Engineer: The site has a phenylalanine in a loop, between a proline and a lysine. Which protein is this?

Analyst: Large ribosomal subunit protein bL25 from Candidatus Erwinia haradaeae, or possibly one domain of it. All structures and changes in binding here are predictions rather than measurements.

Engineer: The target sequence is: MFIIHAESRKTYGTGSSRRLRRADKLPAIIYGRKITPWPIMLNQDLIMNIQSKIHFYKEILTIIIDGTEIPVKVHAIQRHPFKDKLQHIDFIRME

The starting antibody Fv is: VH: EVQLLESGGGLVQPGGSLRLSCAASGFSVDDYWMAWVRQAPGKGLEWVSLLDVDDGEPYYADSVKGRFTISRDNSKNTLFLQMNRLRVEDTAVYFCVRLVLSKEDGEELWGRGTLVTVSS VL: DIQMTQSPSTLSASVGDRVTMTCRASQTIILALAWYQQKPGKAPKLLIYQASNLLSGIPSRFSGSGSGTEFTLTISSLQPDDVATYYCQQDYKKSTFGLGTKVEIK

A model of the two together, with the target as the first chain:
Amino acid sequence: MFIIHAESRKTYGTGSSRRLRRADKLPAIIYGRKITPWPIMLNQDLIMNIQSKIHFYKEILTIIIDGTEIPVKVHAIQRHPFKDKLQHIDFIRME
Amino acid sequence: EVQLLESGGGLVQPGGSLRLSCAASGFSVDDYWMAWVRQAPGKGLEWVSLLDVDDGEPYYADSVKGRFTISRDNSKNTLFLQMNRLRVEDTAVYFCVRLVLSKEDGEELWGRGTLVTVSS
Amino acid sequence: DIQMTQSPSTLSASVGDRVTMTCRASQTIILALAWYQQKPGKAPKLLIYQASNLLSGIPSRFSGSGSGTEFTLTISSLQPDDVATYYCQQDYKKSTFGLGTKVEIK
Repeated sequence: MFIIHAESRKTYGTGSSRRLRRADKLPAIIYGRKITPWPIMLNQDLIMNIQSKIHFYKEILTIIIDGTEIPVKVHAIQRHPFKDKLQHIDFIRME
Repeated sequence: EVQLLESGGGLVQPGGSLRLSCAASGFSVDDYWMAWVRQAPGKGLEWVSLLDVDDGEPYYADSVKGRFTISRDNSKNTLFLQMNRLRVEDTAVYFCVRLVLSKEDGEELWGRGTLVTVSS
Repeated sequence: DIQMTQSPSTLSASVGDRVTMTCRASQTIILALAWYQQKPGKAPKLLIYQASNLLSGIPSRFSGSGSGTEFTLTISSLQPDDVATYYCQQDYKKSTFGLGTKVEIK
């Protein structure tokens, strides 16, 4: 089971995501279950280490934000076509 | 309505040069990763070049590195591919592609393509 | 680089047939596989991402499966509109495409 610590993002949108990637943070978003989408940021290196494992994609993950636990699954990942770098992750709520 | 329209293809002799244009509408080329992808007649797809909007760096396939240059003109909302020292193996339909980095950015967008033929 | 091998090169079937084509990666790409449809004179159109996720607006007769190195695109009931060449693409590392499977109606 994967437990991932994340931080809320204060800003949202394409420009905000670009600034995070320049700072080697990994922008992401949590959505689904008719709940307001929650923009977050993750540690690029930590996620890079686990994203090669099939269970990261198939299992329900726990994201921890400000003490709140959110069960999610990986819905989509965007990667750089020329570099070994993650660009963005979409998570979908399980509950 | 978002669209990409390529132009500038044509017949050129080996060793020649050609400049492709990709006019964008409905969005700004400065906000997205923009790429060129080519397809030789009856063959598969090949990434040619990418302009990474995050760091402003261009990327190229090894087969075109040093001969092709990707650029953009934000005032014309247009992406370019300058192709120098063209070879017969560069013959292909060239597609302009807008990449998305998240679902929040919309969908991947392809132009109609422009044909480049390199032949003596 | 990760090479993508598609089979068969050409597939002929009748309207209504279940059609299956495969894509094999030279090393594991986990689930990082997309399927594209391309009709003559047109740009490729994305059908499936992350091996099995059907893009909105794509008919439900299309489905994808597989993980690791072996992936399958299935058309449950072939329609005339499905005549096209189908490409797989990996985006796990330095994105690459297969050479395609041409689907024809006999």

Numbering is sequential along each chain. Antibody residues carry VH or VL, and unmarked residues are the target's. Each mutant is made from the incumbent, the best design so far, and compared with it. What does VH Asp105Glu do?

Analyst: Predicted binding is essentially unchanged, so the starting design stays. The CDR-H3 aspartate only grazes Thr14, and the longer glutamate finds no steady partner.

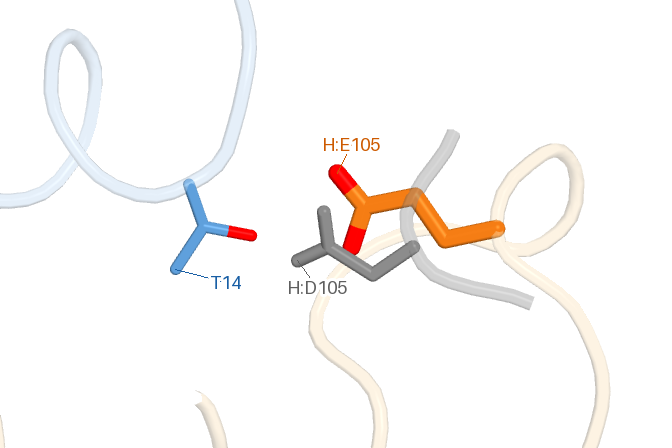
VH Asp105Glu beside Thr14, with the old side chain gray, the new one orange and target residues blue. Only one of the repeated predictions is pictured each time, with dashes for its possible hydrogen bonds; the description keeps to bonds found in a majority of the models.

Engineer: What about VH Tyr59Met + VH Glu104Asp?

Analyst: The mutant is inferior by the score and is dropped. In CDR-H2, the tyrosine lies against His80, Phe82 and Lys83, whereas methionine misses His80. In CDR-H3, the shorter acid gives up packing on Tyr12 and only brushes Ile29, Tyr31 and Asp90. Either loss could be responsible.

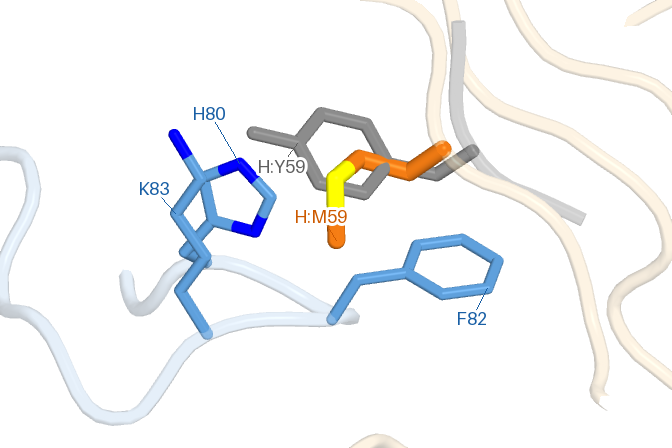
VH Tyr59Met with His80, Phe82 and Lys83.

Engineer: And VL Ser95His?

Analyst: The modelled interaction gets stronger, making this the incumbent. Histidine keeps the CDR-L3 serine's packing and backbone hydrogen bond with Pro81, and adds a hydrogen bond to the backbone of Arg79. That extra reach probably explains the gain, even though CDR-H3 loses some packing on Gln87 and His88.

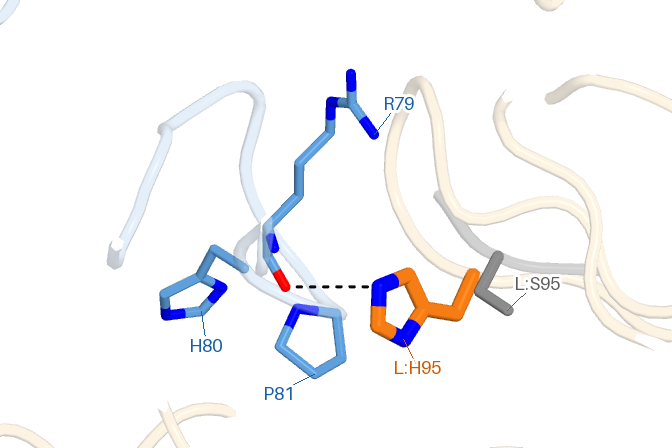
VL Ser95His with Arg79, His80 and Pro81.

Engineer: How does VL Ala32Tyr fare?

Analyst: Predicted binding is weaker, so alanine stays. In CDR-L1 it hardly reaches Arg79, while tyrosine packs against Tyr57, Ile77 and Arg79 and hydrogen-bonds to Tyr57. However, the salt bridge from VL Asp91 to Arg79 disappears, which may cost more than the new contacts supply.

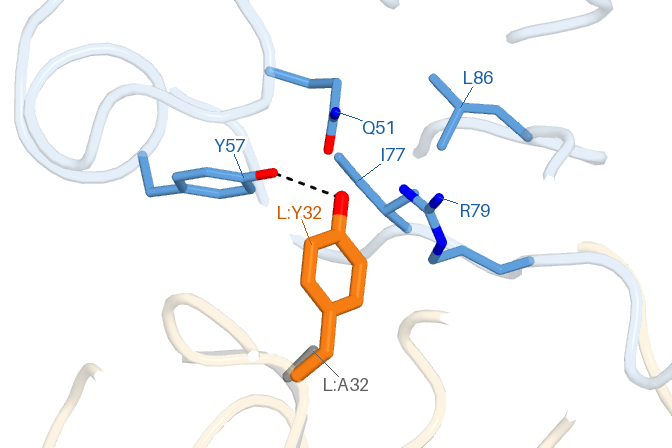
VL Ala32Tyr with Tyr57, Ile77 and Arg79.

Engineer: What happens with VH Asp55Glu + VL Ile30Trp?

Analyst: The modelled interaction weakens, and neither replacement is kept. The CDR-H2 glutamate forms salt bridges with Lys83 and Lys85, where the incumbent's aspartate has no steady contact. The CDR-L1 tryptophan adds Lys53 to isoleucine's partners, Ser52, Ile54 and Tyr57, but VL Leu31 loses Ile54. The bulky ring may disturb its neighbour.

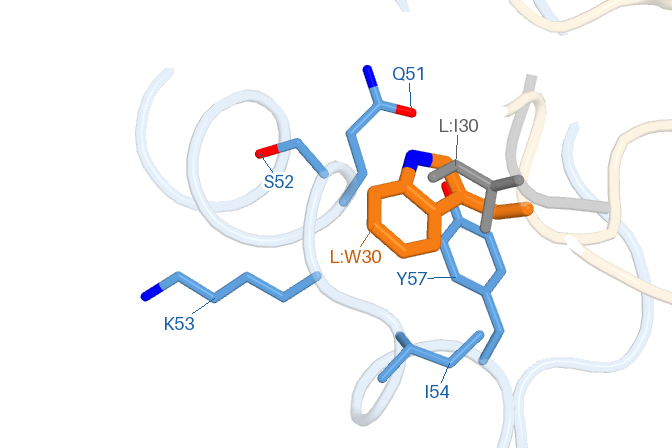
VL Ile30Trp with Ser52, Lys53, Ile54 and Tyr57.

Engineer: And VH Ser102Thr + VL Leu31Asn?

Analyst: By the score this is inferior, and the incumbent holds. Threonine preserves the CDR-H3 serine's hydrogen bond to Asp90, and asparagine, like the CDR-L1 leucine, rests on Ile54 and Tyr57. The contacts alone don't explain the decline, though a polar amide may suit that hydrophobic patch poorly.

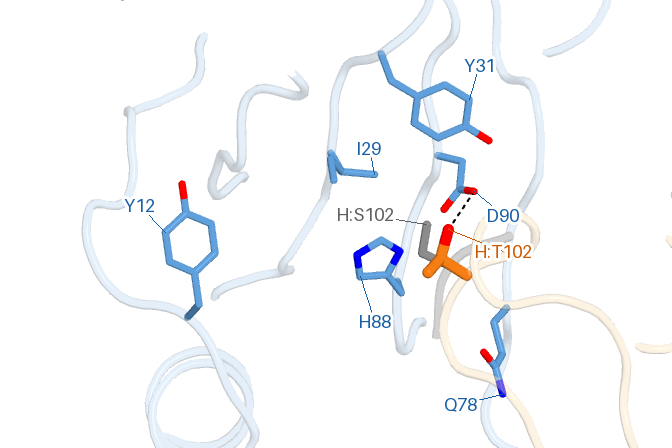
VH Ser102Thr with Asp90 and nearby His88.

Engineer: What about VH Tyr59Phe?

Analyst: The score is about level, so tyrosine remains. Phenylalanine covers the same His80, Phe82 and Lys83, suggesting that the ring matters more than its hydroxyl.

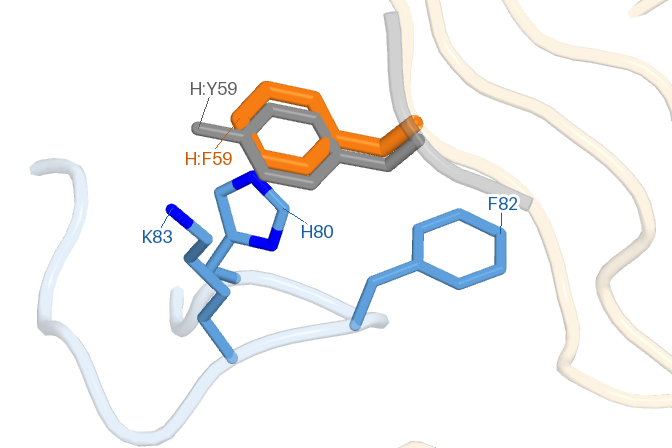
VH Tyr59Phe with His80, Phe82 and Lys83.

Engineer: What comes of VH Leu101Ser + VL Gln50Trp?

Analyst: Weaker predicted binding, so both are discarded. The CDR-L2 tryptophan packs along Tyr57 and the strand from Val74 to Ile77, which glutamine only skims, and bonds to the backbone of His75. In CDR-H3, serine touches Gln87 but loses leucine's packing and backbone hydrogen bond with His88. VH Ser102 and VH Lys103 also lose their bonds to Asp90, so a loosened CDR-H3 is a plausible cause.

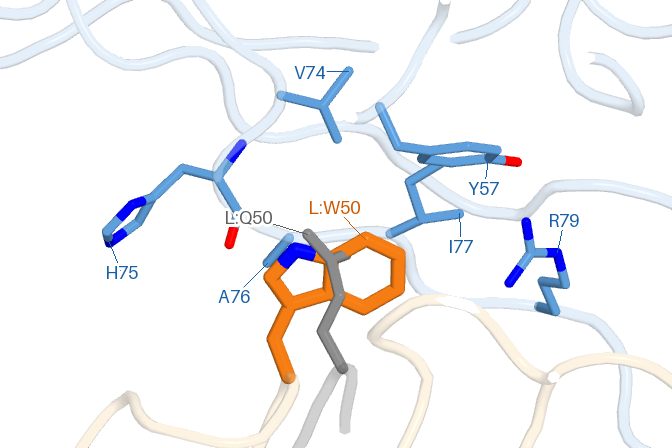
VL Gln50Trp with Tyr57 and the strand from Val74 to Ile77.

Engineer: And VL Ile30Ser + VL Asn53Phe?

Analyst: The modelled interaction gets weaker, leaving the incumbent in place. Serine makes only glancing contact where isoleucine packs against Ser52, Ile54 and Tyr57. The CDR-L2 phenylalanine, like asparagine, scarcely meets His75. Hydrophobic cover seems to be lost with little in return.

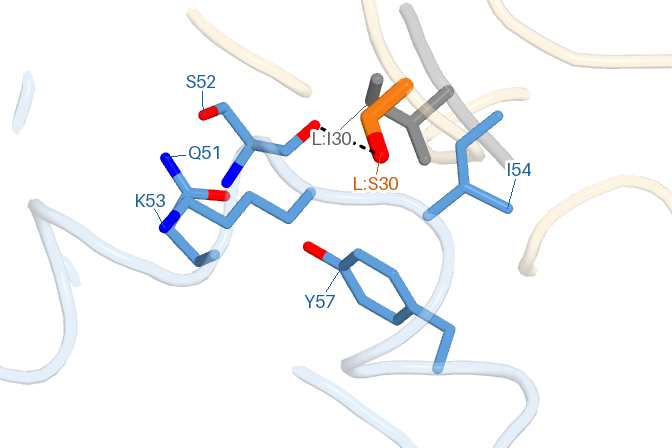
VL Ile30Ser with Ser52, Ile54 and Tyr57.

Engineer: How about VH Asp105Thr + VL Tyr49Phe?

Analyst: This mutant is superior by the score and becomes the incumbent. The aspartate, which by now packs against and hydrogen-bonds to Tyr12, gives way to a threonine with no steady contact. The framework phenylalanine settles onto His75 and Ala76, which tyrosine only brushes. Closer packing may help, as may shedding a charge, but the two replacements can't be separated.

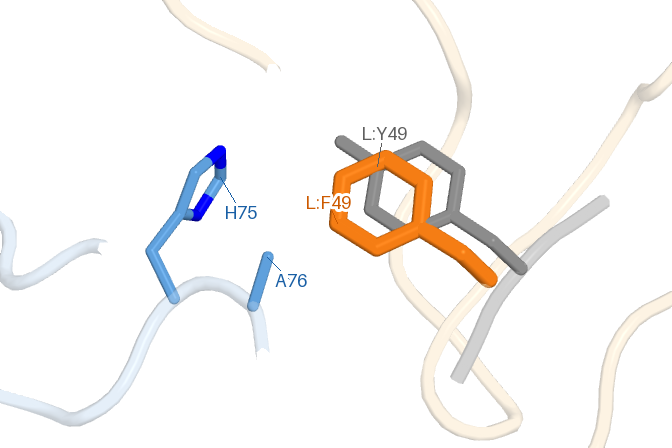
VL Tyr49Phe with His75 and Ala76.

Engineer: What does VL Phe49Trp do?

Analyst: Predicted binding weakens, so phenylalanine stays. Tryptophan still lies on His75 and Ala76, but VH Leu101 loses its hold on His88 and VL Gln50 leaves Tyr57. The larger ring appears to unsettle surrounding contacts.

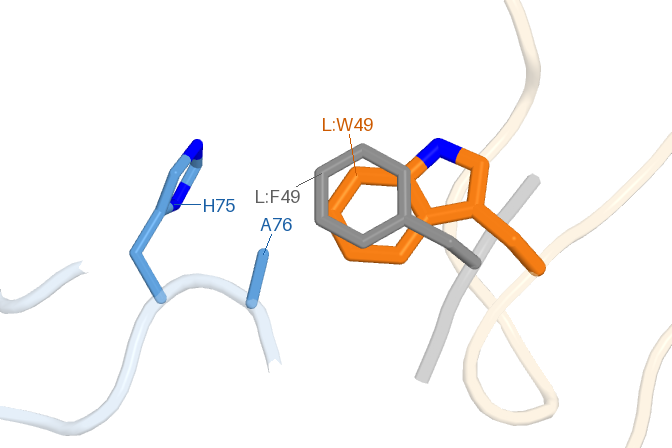
VL Phe49Trp with His75 and Ala76.

Engineer: And VH Asp31Tyr + VL Phe49Leu?

Analyst: The pair is inferior by the score and is set aside. The CDR-H1 aspartate grazes Thr14, and tyrosine finds no lasting partner. Leucine loses the packing on His75 and Ala76, the more obvious suspect, although it isn't tested alone.

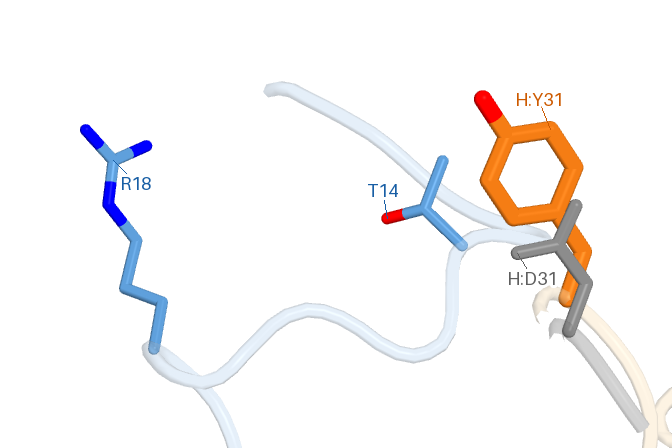
VH Asp31Tyr with Thr14 and Arg18.

Engineer: What about VL Ala32Glu?

Analyst: The modelled interaction is weaker, and alanine is retained. Glutamate packs against Tyr57 and Arg79 and forms a salt bridge with the arginine, but VL Asp91 loses its own, and VL Gln50 loses Tyr57. Tyrosine breaks the same bridge, so larger side chains here probably compete with VL Asp91.

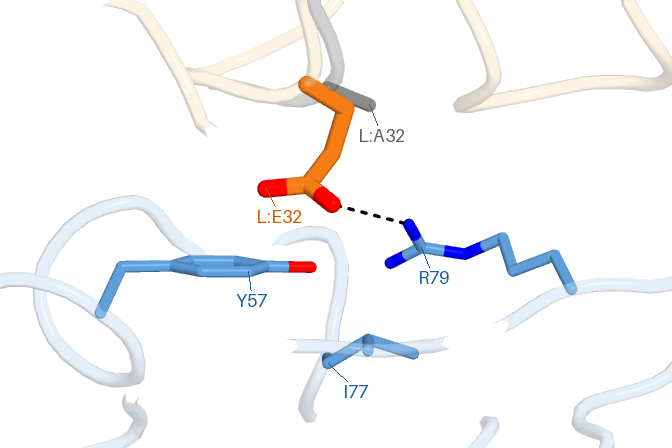
VL Ala32Glu with Tyr57, Ile77 and Arg79.

Engineer: How does VH Leu50Ile + VH Leu99Tyr compare?

Analyst: Predicted binding is much the same, so both leucines stay. Isoleucine keeps Phe82 but loses His80 and Pro81, and the CDR-H3 tyrosine also gives up Pro81. New hydrogen bonds elsewhere, to Arg18, Gln78 and Gln87, may offset the lost packing.

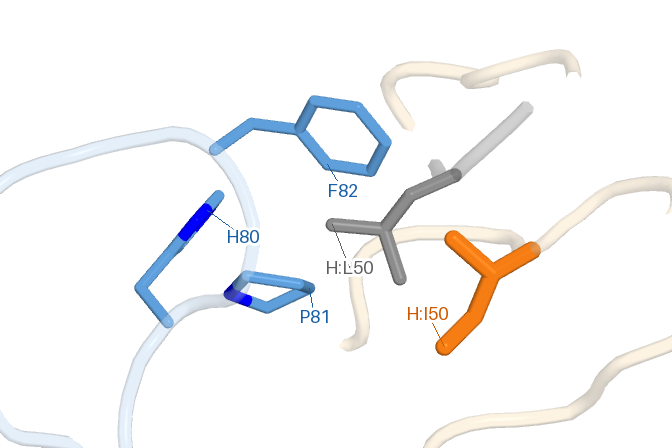
VH Leu50Ile with His80, Pro81 and Phe82.

Engineer: And VH Trp33His + VL Gln50Leu?

Analyst: Predicted binding is stronger, and both replacements enter the incumbent. The CDR-H1 histidine gives up tryptophan's packing on His80 and Pro81, but stays against Gln87 and now hydrogen-bonds to it. Leucine keeps glutamine's contact with Tyr57 while losing its bond to the backbone of Val74. VL Lys93 gains a salt bridge with Asp84. A polar partner for Gln87 and a nonpolar one for Tyr57 both make sense, but neither can be credited alone.

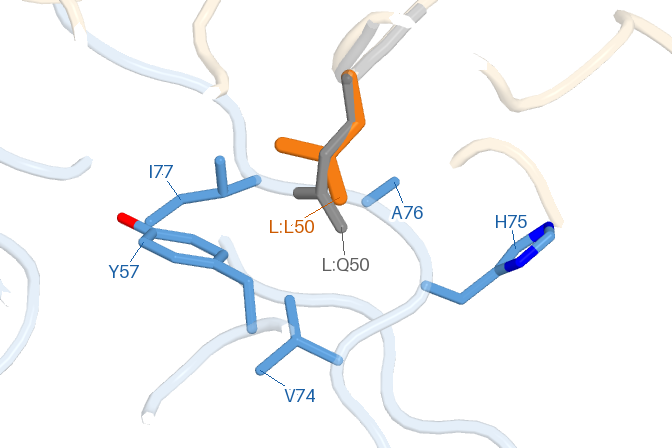
VL Gln50Leu with Tyr57 and the strand from Val74 to Ile77.

Engineer: What happens with VH Asp54Tyr + VH Asp55Ser?

Analyst: The score marks it inferior, so both CDR-H2 aspartates remain. Tyrosine packs against Leu20 instead of Arg21, and serine loses the salt bridge that VH Asp55 now makes with Lys83. The bond from VH Asp52 to His80 goes too. Removing two acids from beside a basic surface is a likely cost.

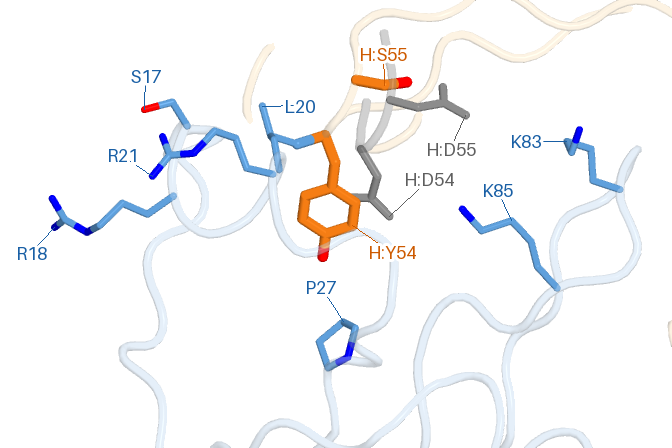
VH Asp54Tyr + VH Asp55Ser with Leu20, Arg21 and Lys83.

Engineer: And VH Asp54Glu + VH Glu104Tyr?

Analyst: The modelled interaction holds roughly steady, and the incumbent stays. Glutamate keeps the charge but leaves Arg21, merely brushing Arg19 and Arg22. Tyrosine preserves VH Glu104's packing on Tyr31 and Pro37 and its backbone bond to Asp90, and adds Ile29. The replacements may each be neutral or may cancel out.

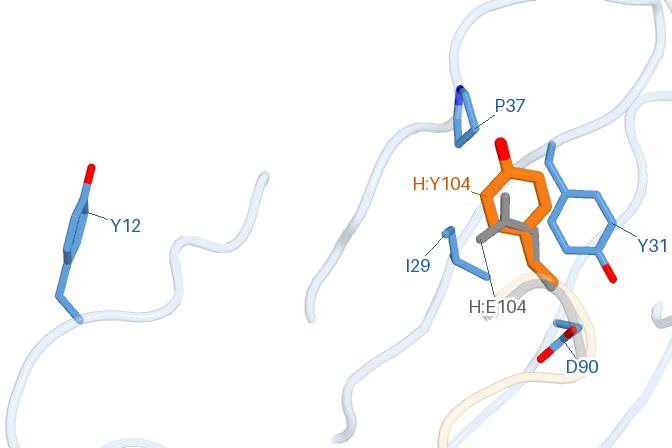
VH Glu104Tyr with Ile29, Tyr31, Pro37 and Asp90.

Engineer: What about VH Leu50Trp + VH Asp54Ser?

Analyst: Predicted binding is weaker, so neither is adopted. Tryptophan adds Pro81 and Gln87 to leucine's His80 and Phe82, but VH Trp47 and VH His33 lose their packing on those same added residues. Serine hardly reaches Arg21. Crowding, the lost charge or both could be responsible.

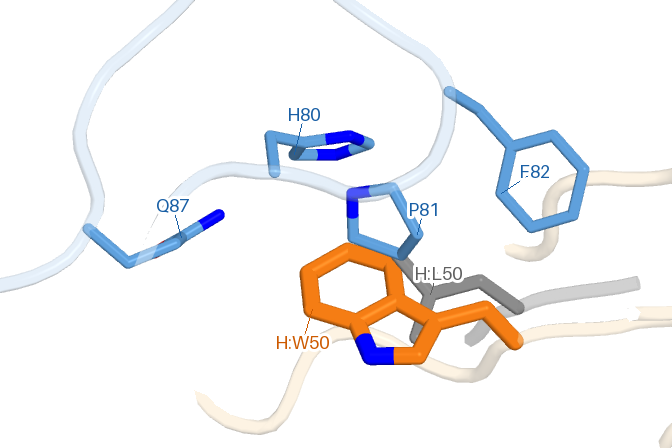
VH Leu50Trp with His80, Pro81, Phe82 and Gln87.

Engineer: Which design comes out best overall?

Analyst: The one carrying VH Trp33His + VH Asp105Thr + VL Tyr49Phe + VL Gln50Leu + VL Ser95His. It is far superior to the start by the score, and its interface is predicted with confidence.

Its sequence is: VH: EVQLLESGGGLVQPGGSLRLSCAASGFSVDDYHMAWVRQAPGKGLEWVSLLDVDDGEPYYADSVKGRFTISRDNSKNTLFLQMNRLRVEDTAVYFCVRLVLSKETGEELWGRGTLVTVSS VL: DIQMTQSPSTLSASVGDRVTMTCRASQTIILALAWYQQKPGKAPKLLIFLASNLLSGIPSRFSGSGSGTEFTLTISSLQPDDVATYYCQQDYKKHTFGLGTKVEIK

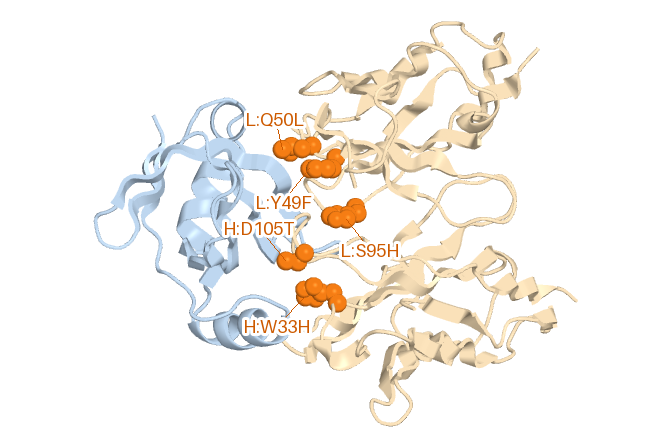
The final complex, with the target pale blue, the binder pale orange and side chains that differ from the start as orange spheres.

Engineer: So what does this target want from a binder?

Analyst: The predictions favor a snug wrap around Arg79 to Lys83. VH Trp47, VH Leu50, VH Leu99 and an aromatic ring at VH 59 cover Pro81 and Phe82 between them. VL His95 bonds to the target's backbone, the only gain traced to a single replacement. VL Asp91 pairs with Arg79, apparently helped by a small neighbour at VL 32.

Elsewhere they favor moderately sized hydrophobic side chains: VL Ile30, VL Leu31 and VL Leu50 around Ile54 and Tyr57, and VL Phe49 on His75 and Ala76. The favored design also places acids at VH 54 and VH 55 near Arg21 and Lys83, bonds VH His33 to Gln87, and holds His88 and Asp90 through CDR-H3 hydrogen bonds. Much of that evidence comes from paired replacements, so individual contributions are uncertain.

The predictions argue against stripping those acids, making the hydrophobic positions polar, or adding bulk that displaces neighbours. Mutants that gain contacts at one position while breaking established ones nearby repeatedly have weaker predicted binding.